# Side-chain replacements in a nanobody against Alkaline shock protein 23

The target is Alkaline shock protein 23 from Bacillota.

Target sequence: MNGNENGENGKLGELIISEEVIASIALNAARDVEGVAGFSQKPADIISAFKRHETNKNVSILFGDSDVKITIYIVVKPGYNIQNVANDVQKAIKSLVQNMTGKIVSKVNVTIAGLESAKQ

Starting nanobody, numbered sequentially along its chain as the target is: EVQLVESGGGVVQPGGSLRLSCAASGFALSDRRMYWYRQAAGIERELIASIGNRGVIYYVDSVKGRFTISRDNSENTMYLQMNSLRAEDTGLYYCAAREWDGAMPSYYWGQGTLVTVSS

Here is the predicted structure of the unmutated complex.
Amino acid sequence: MNGNENGENGKLGELIISEEVIASIALNAARDVEGVAGFSQKPADIISAFKRHETNKNVSILFGDSDVKITIYIVVKPGYNIQNVANDVQKAIKSLVQNMTGKIVSKVNVTIAGLESAKQ
Amino acid sequence: EVQLVESGGGVVQPGGSLRLSCAASGFALSDRRMYWYRQAAGIERELIASIGNRGVIYYVDSVKGRFTISRDNSENTMYLQMNSLRAEDTGLYYCAAREWDGAMPSYYWGQGTLVTVSS
């Protein structure tokens, strides 16, 4: 939970954290997880080409009243336990997003979109 | 320009120890997942250990308990402490840094440092 439940920050104006920022944080957290070989484009979602960074092609954010739900699409390296990699991604995303934004992450959905070929 | 330079290889008897260093330039070590790989003659490079930008460490089973990966961000240098060395640890040891271009990873490689474990 962020540190402002009483509206004191409301007197200073509002802190608004965009979907793009949360998606970028989530992607950076997942990039650091061993066993992640890459990311896949989320279905039916097209990231605007107008942005200087296309950081959320691979991440969907759903805002609730007091929380966020995050979905990410990953490619896993061969030789890694898929469930363990997915769990590590979930933990990394939840921890980093909550620490950096103060928002409560109620769910991290990880979709395994594929396995990397052994050419790496 | 990104460069990785390994050092600390040498000849050591079974049961001995070596400490490898990987000096990085052109980027901060703490910004990327860093890797140690080794390559024995006639075999593809194999992952040994990695350390993430937030310090999360991975080892392959064959080196767990014997090798320790670490880094010193102030010297921009990664280390591999190798204890209880065995003949099968002989090979060319590379450090690598993973770079992300959007959804696709690529790697920067050092030139390697030779470790020979023999009687």
């Amino acid at each position: 939970m962020n540190g402002n439940e009483n509206g004191e920050n409301g007197k200073l104006g509002e802190l608004i954290i965009s979907e793009e920022v949360i998606a970028s944080i989530a992607l950076n957290a997942a990039r650091d997880v061993e066993g992640v070989a890459g990311f896949s484009q989320k279905p039916a979602d097209i990231i605007s080409a107008f942005k200087r960074h296309e950081t959320n092609k691979n991440v969907s954010i759903l805002f609730g009243d007091s929380d966020v739900k995050i979905t990410i699409y990953i490619v896993v390296k061969p030789g890694y336990n898929i469930q363990n990699v997915a769990n590590d991604v979930q933990k990394a995303i939840k921890s980093l997003v909550q620490n950096m934004t103060g928002k409560i992450v109620s769910k991290v959905n990880v979709t395994i979109a594929g396995l990397e070929s052994a050419k790496q | 320009e990104v460069q990785l330079v390994e050092s600390g290889g040498g000849v050591v008897q079974p049961g001995g120890s070596l400490r490898l260093s990987c000096a990085a330039s052109g980027f901060a070590l703490s910004d990327r997942r860093m890797y140690w790989y080794r390559q024995a003659a006639g075999i593809e490079r194999e992952l040994i250990a990695s350390i993430g930008n937030r310090g999360v460490i991975y080892y392959v089973d064959s080196v767990k308990g014997r090798f320790t990966i670490s880094r010193d961000n102030s010297e921009n240098t990664m280390y591999l402490q190798m204890n209880s060395l065995r003949a099968e640890d002989t090979g060319l040891y590379y450090c690598a840094a993973r770079e992300w271009d959007g959804a696709m990873p690529s790697y920067y490689w050092g030139q390697g440092t030779l470790v020979t474990v023999s009687s």

All structures and binding outcomes here are computed predictions, untested by experiment.

## Round 1: R98→K

The binder's R98, in CDR3, hydrogen-bonds to the backbone of target R31 and V36, near the like charge of target K77. If built, would the R98→K variant be expected to bind better than the starting design? Probably not; they would be about even.

Lysine keeps the V36 bond and the nearby like charge but loses the R31 bond. Binder Y107 gains a hydrogen bond to target K77, while binder R33 stops resting against target E34. These shifts may cancel out, and the starting design remains the running best.

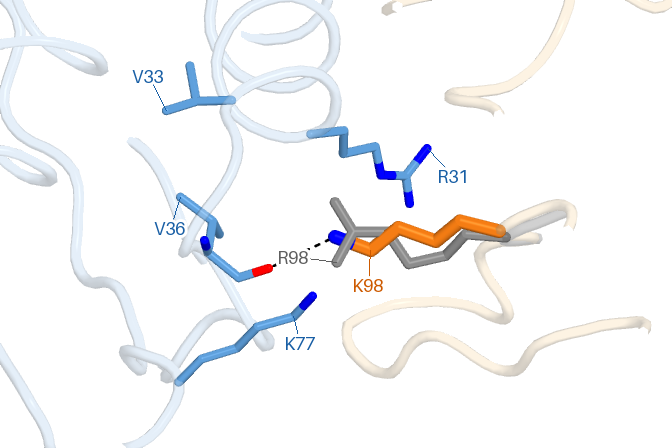
R98→K is shown with the old side chain in gray, the new one in orange, and target R31, V33, V36 and K77 in blue. Throughout, dashed lines are the polar contacts of just the one model drawn; the description keeps to bonds found in a majority of the models.

## Round 2: P105→L

In CDR3, the binder's P105 rests against A37 on a target strand. Is P105→L a predicted improvement or a regression in binding? A regression.

The variant cannot be placed reliably on the target, so its contacts are unknown. Leucine may be too bulky so close to the strand. Proline stays for this round.

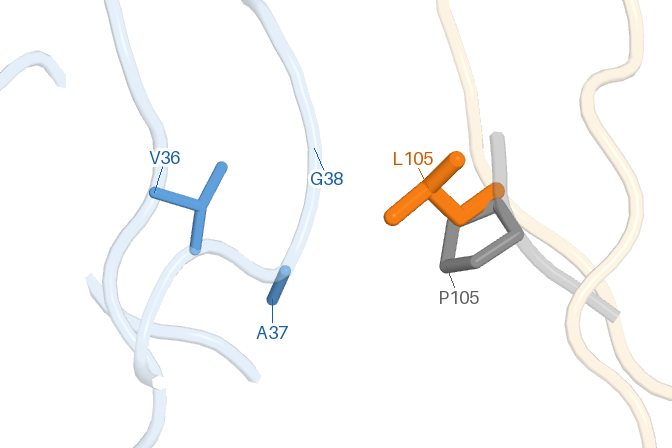
P105→L is shown beside target V36, A37 and G38.

## Round 3: W100→Y

The binder's W100, also in CDR3, lies across target R31, G38 and F39. Is modelled binding tighter or looser after W100→Y? Looser.

No dependable complex emerges. Tyrosine is aromatic too, but its smaller ring probably covers this patch less fully. The running best keeps tryptophan.

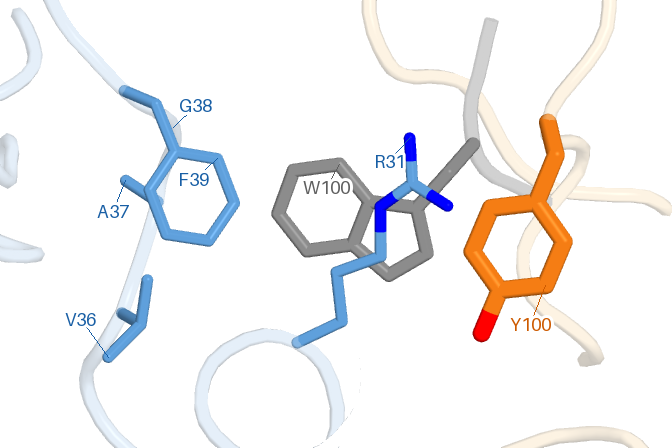
W100→Y is laid onto the earlier design's pose beside target R31, V36, A37, G38 and F39.

## Round 4: R98→K + P105→A

Binder R98 bonds to the backbone of target R31 and V36, and binder P105 touches target A37. With lysine and alanine in their places, is the nanobody predicted to hold on as well as before? Yes, and even better.

A105 still touches target A37 and adds a backbone-to-backbone hydrogen bond with it, while K98 retains arginine's bonds. Binder M104 meets target G38 and binder Y107 bonds to target K77, though binder A103 loses its packing against target F39.

Since R98→K alone is neutral, alanine likely supplies the gain, at least alongside lysine. Unlike proline, it has a backbone NH to offer a strand. This variant becomes the running best.

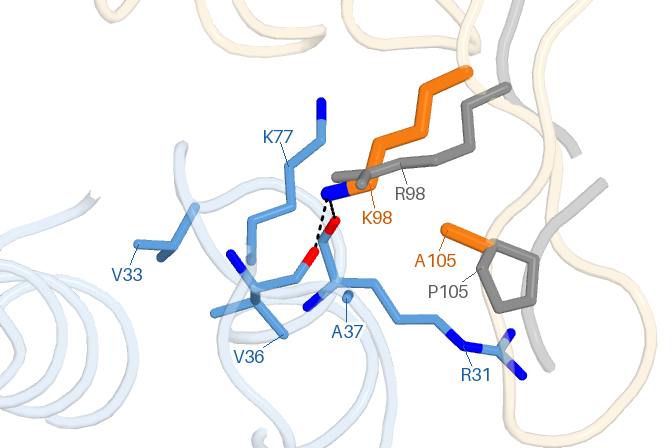
R98→K + P105→A is shown with target R31, V33, V36, A37 and K77.

## Round 5: G52→N + G102→N

The binder's G52, in CDR2, only grazes target D32, and the backbone of its G102, in CDR3, hydrogen-bonds to target R31. What does asparagine at both positions do to predicted binding strength? It lowers it sharply.

The model finds no convincing arrangement. Either glycine may allow a close approach or a backbone turn that asparagine hinders, but their effects cannot be separated. Neither replacement is kept.

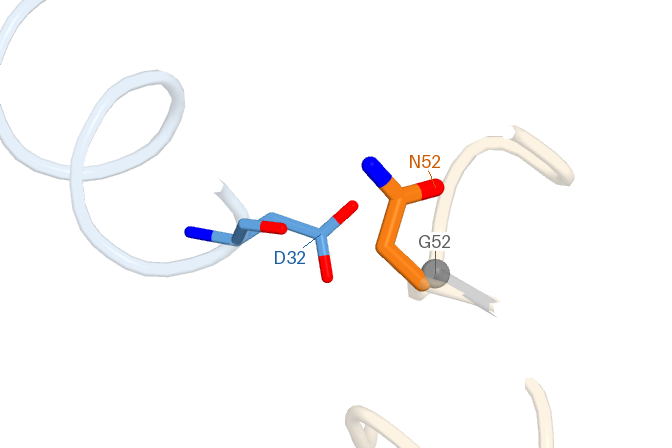
G52→N is laid onto the earlier design's pose next to target D32.

## Round 6: A105→G

Binder A105 both touches target A37 and pairs with its backbone. Is the computed effect of A105→G on affinity enhancing, neutral or detrimental? Detrimental.

Glycine keeps the backbone bond but loses the packing. Binder K98 and M104 also lose contacts with target R31 and G38, respectively, while binder R54 and A103 gain contacts with target D32 and F39. The missing methyl group and a floppier loop plausibly account for the decline, and the running best is unchanged.

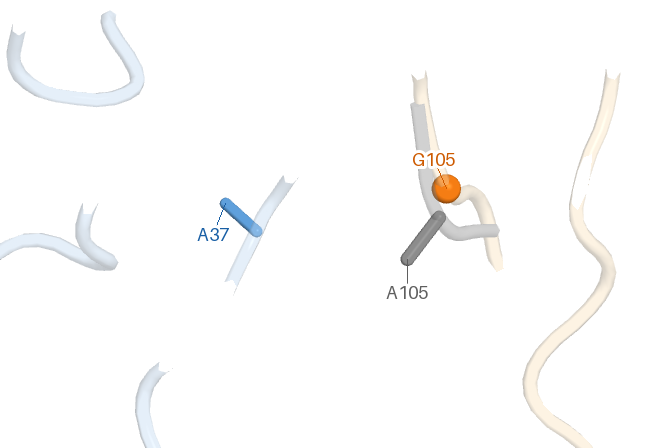
A105→G is shown beside target A37.

## Round 7: G52→P + W100→L

Binder G52 sits at the edge of target D32, while binder W100 covers target R31, A37, G38 and F39. Would a variant with proline and leucine here be expected to beat the running best? Probably not; it would fall far short.

There is no trustworthy structure to inspect. Proline could distort CDR2, and leucine lacks tryptophan's broad, flat face, so either could be responsible. Both are dropped.

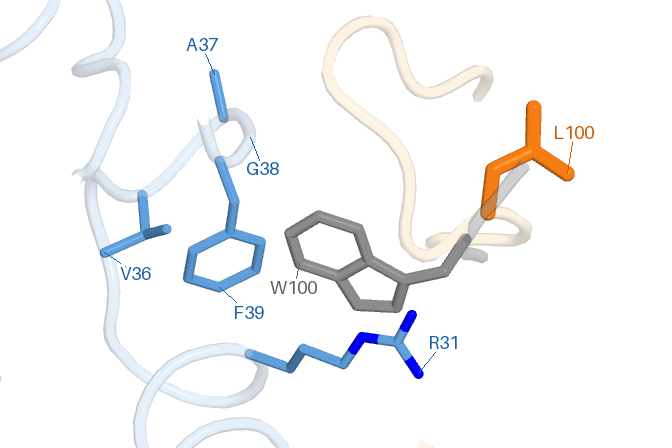
W100→L is laid onto the earlier design's pose with target R31, V36, A37, G38 and F39.

## Round 8: G52→E

Here binder G52, with its faint contact to target D32, changes alone. Does glutamate bring an improvement or a regression in predicted binding? A large regression.

The binding geometry is unresolved. A side chain here probably crowds the target helix, and an acidic one may also be repelled by D32. Glycine stays.

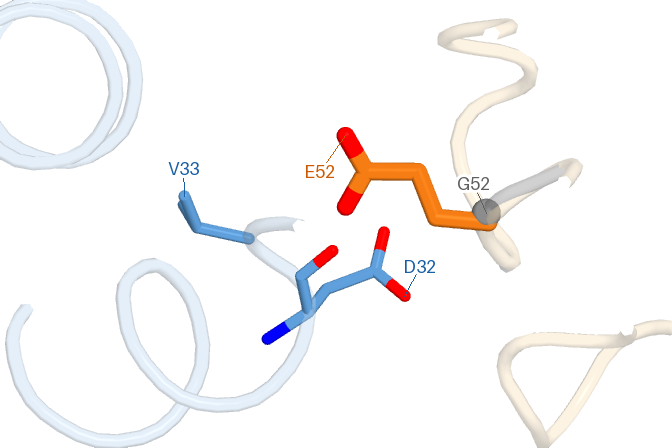
G52→E is laid onto the earlier design's pose near target D32 and V33.

## Round 9: G52→D + N53→G

In the binder's CDR2, G52 skims target D32, while N53 leans on it and hydrogen-bonds to it through the binder backbone. Should we expect tighter or looser binding after G52→D + N53→G? Much looser.

No credible placement is found. Aspartate may repeat the trouble seen with glutamate at position 52, although this pair cannot show what N53→G contributes. The variant is set aside.

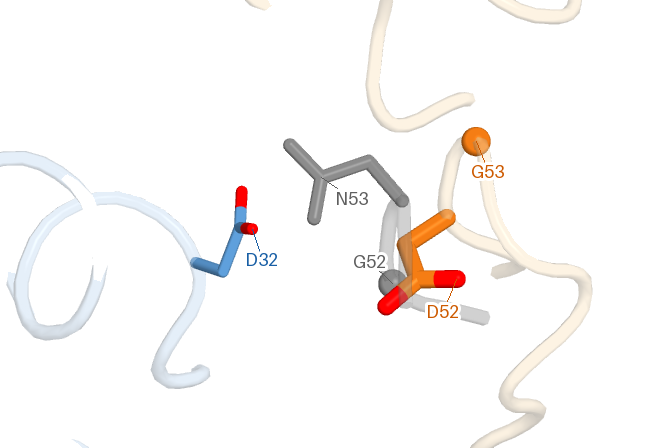
G52→D + N53→G is shown with target D32.

## Round 10: A103→D + A105→S

In CDR3, binder A103 pairs backbone to backbone with target F39, and binder A105 pairs with and touches target A37. With aspartate and serine, is the modelled grip as good as before? Yes, and better still.

The backbone pairing survives. D103 adds a salt bridge to target K57, and the S105 hydroxyl bonds to the backbone of target A37 in place of alanine's packing. Binder G102 loses its bond to target R31. The new polar contacts likely outweigh the losses, though neither replacement can take sole credit. Both join the running best.

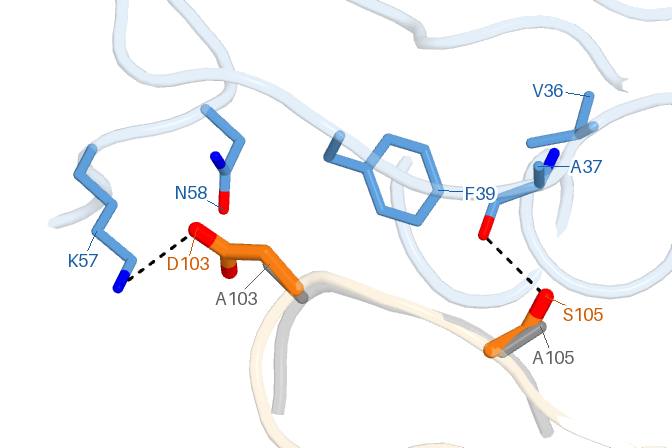
A103→D + A105→S is shown with target V36, A37, F39, K57 and N58.

## Round 11: K98→W

Binder K98 donates hydrogen bonds to the backbone of target R31 and V36. How does K98→W affect computed binding strength? It falls steeply.

The prediction does not settle on a reliable complex. A rigid, bulky ring probably cannot reach the backbone carbonyls as slender lysine and arginine do. Lysine is retained.

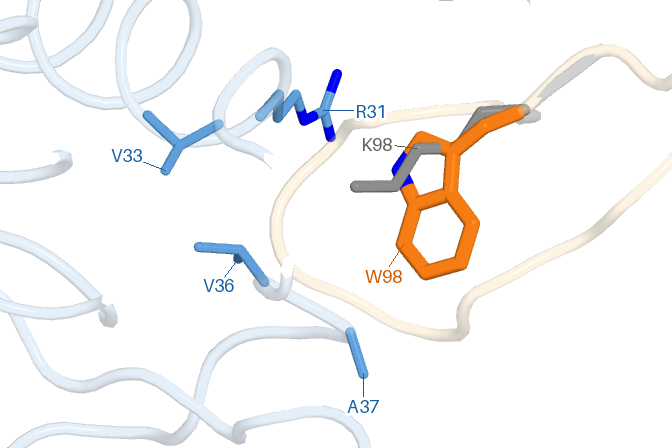
K98→W is laid onto the earlier design's pose among target R31, V33, V36 and A37.

## Round 12: Y35→L + S105→H

The binder's Y35, in CDR1, touches and hydrogen-bonds to target E34, and its S105 bonds to the backbone of target A37. Are leucine and histidine here enhancing, neutral or detrimental for predicted affinity? Strongly detrimental.

The new contacts cannot be read with confidence. Leucine has no hydroxyl for E34, and histidine may be too large for position 105, as leucine seems to be in round 2. Neither is carried forward.

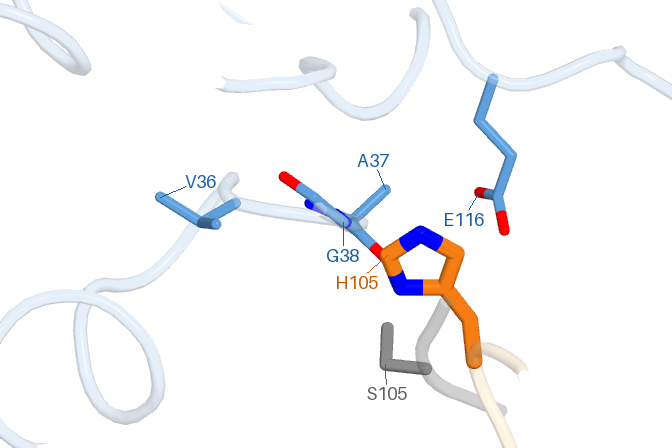
S105→H is laid onto the earlier design's pose beside target V36, A37, G38 and E116.

## Round 13: N53→G

Binder N53 lies against target D32 and bonds to it through its own backbone. If the N53→G variant were made, would it be expected to outdo the running best? Most likely, yes.

Glycine preserves the backbone bond and gives up the packing, while Y37 in the binder's framework gains a hydrogen bond to target K77. Glycine's freedom may let CDR2 settle more comfortably, though the local contacts do not explain the gain. The result also points to G52→D as the problem in round 9. This variant is the new running best.

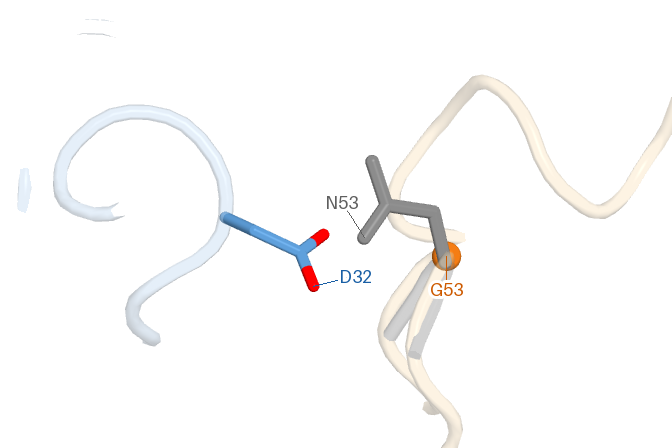
N53→G is shown next to target D32.

## Round 14: G53→R + Y107→Q

The backbone of binder G53 bonds to target D32, and binder Y107, in CDR3, bonds to target K77. Do arginine and glutamine make for an improvement or a regression in modelled binding? A regression.

R53 keeps the backbone bond, presses against D32 and hydrogen-bonds to target N28. Binder R33 gains a salt bridge to D32, and binder M104 meets target A37. However, Q107 scarcely reaches K77, binder Y37 loses its bond there, and binder Y35 lets go of target E34. These losses seem to outweigh the additions, so the pair is dropped.

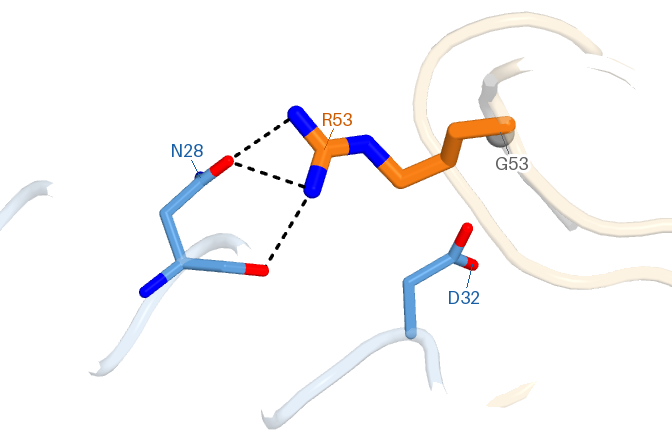
G53→R is shown with target N28 and D32.

## Round 15: Y35→R + R54→N

Binder Y35 touches and bonds to target E34. In CDR2, binder R54 rests on target L96 while its backbone bonds to target D32. Is predicted binding tighter or looser after Y35→R + R54→N? Looser.

R35 forms a salt bridge with E34 and a hydrogen bond with target Y80, and binder M104 reaches target A37. N54 keeps the backbone bond but leaves L96, and binder Y37 and Y107 lose target K77. The shorter side chain at 54, or extra positive charge near K77, could explain the decline. The running best stands.

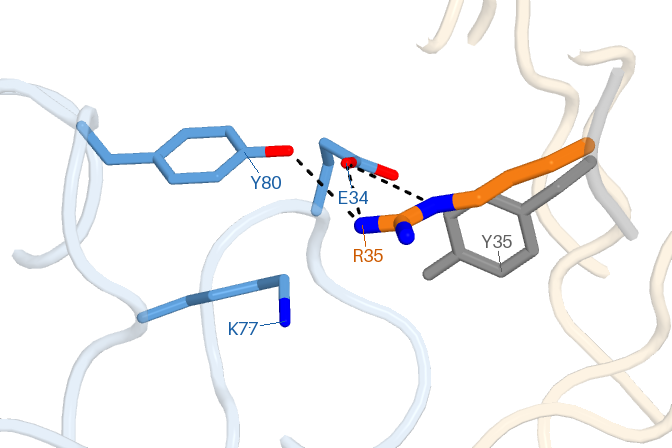
Y35→R is shown with target E34, K77 and Y80.

## Round 16: G52→T + K98→D

Binder G52 brushes target D32, and binder K98 bonds to the backbone of target R31 and V36. With threonine and aspartate, is the nanobody expected to hold on as well? No, far less well.

Its position on the target is uncertain. Threonine adds bulk where space appears scarce, and aspartate cannot donate lysine's hydrogen bonds. Either may be to blame, and neither is kept.

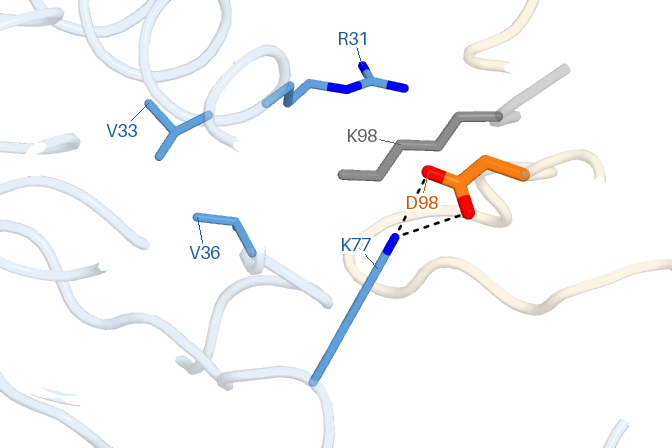
K98→D is shown with target R31, V33, V36 and K77.

## Round 17: R33→T + Y107→D

The binder's R33, in CDR1, bonds to the backbone of target D32 and lies along target E34 in a salt bridge. Binder Y107 bonds to target K77. What happens to computed binding strength with threonine and aspartate here? It drops greatly.

No well-defined complex results. Threonine lacks arginine's reach and charge, and aspartate may be too short to meet K77 despite its complementary charge. Both replacements are discarded.

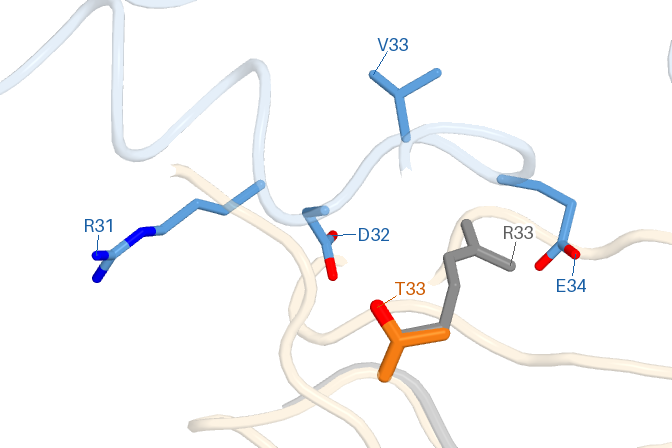
R33→T is laid onto the earlier design's pose beside target R31, D32, V33 and E34.

## The overall best: N53→G + R98→K + A103→D + P105→S

The round 13 design ranks highest, with far better predicted binding than the start and a moderately confident modelled interface.

Its sequence: EVQLVESGGGVVQPGGSLRLSCAASGFALSDRRMYWYRQAAGIERELIASIGGRGVIYYVDSVKGRFTISRDNSENTMYLQMNSLRAEDTGLYYCAAKEWDGDMSSYYWGQGTLVTVSS

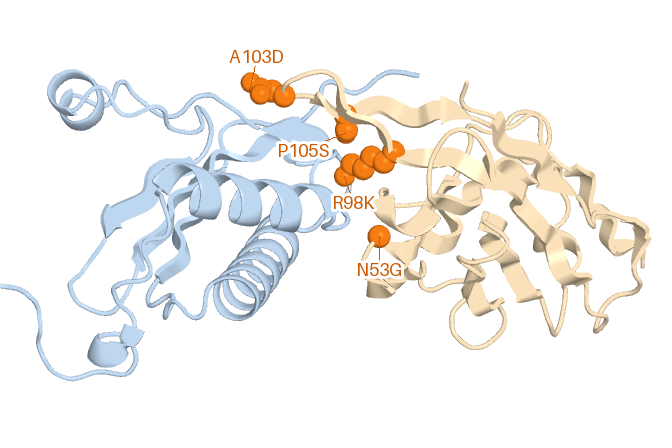
The whole final complex is shown with the target in pale blue, the binder in pale orange, and side chains that differ from the start as orange spheres.

## What this target wants from a binder

Along the target's A37 to F39 strand, the predictions favor backbone pairing with CDR3 and the broad ring of binder W100. Binder position 105 suits a small residue with a free NH, such as alanine or serine. Serine does well together with binder D103, which faces target K57. Position 98 calls for lysine or arginine to reach the target backbone.

Around target D32, the predictions favor glycine at binder positions 52 and 53, with binder R54 extending to target L96. Binder R33, Y35, S50 and Y58 surround target E34, and binder Y37 and Y107 bond to target K77, although none of these supporting residues is tested alone.

The predictions argue against a side chain at binder position 52, a smaller one at 100, a bulky ring at 98, and either bulk or glycine at 105. They also discourage giving up the bonds to target K77 for new contacts elsewhere.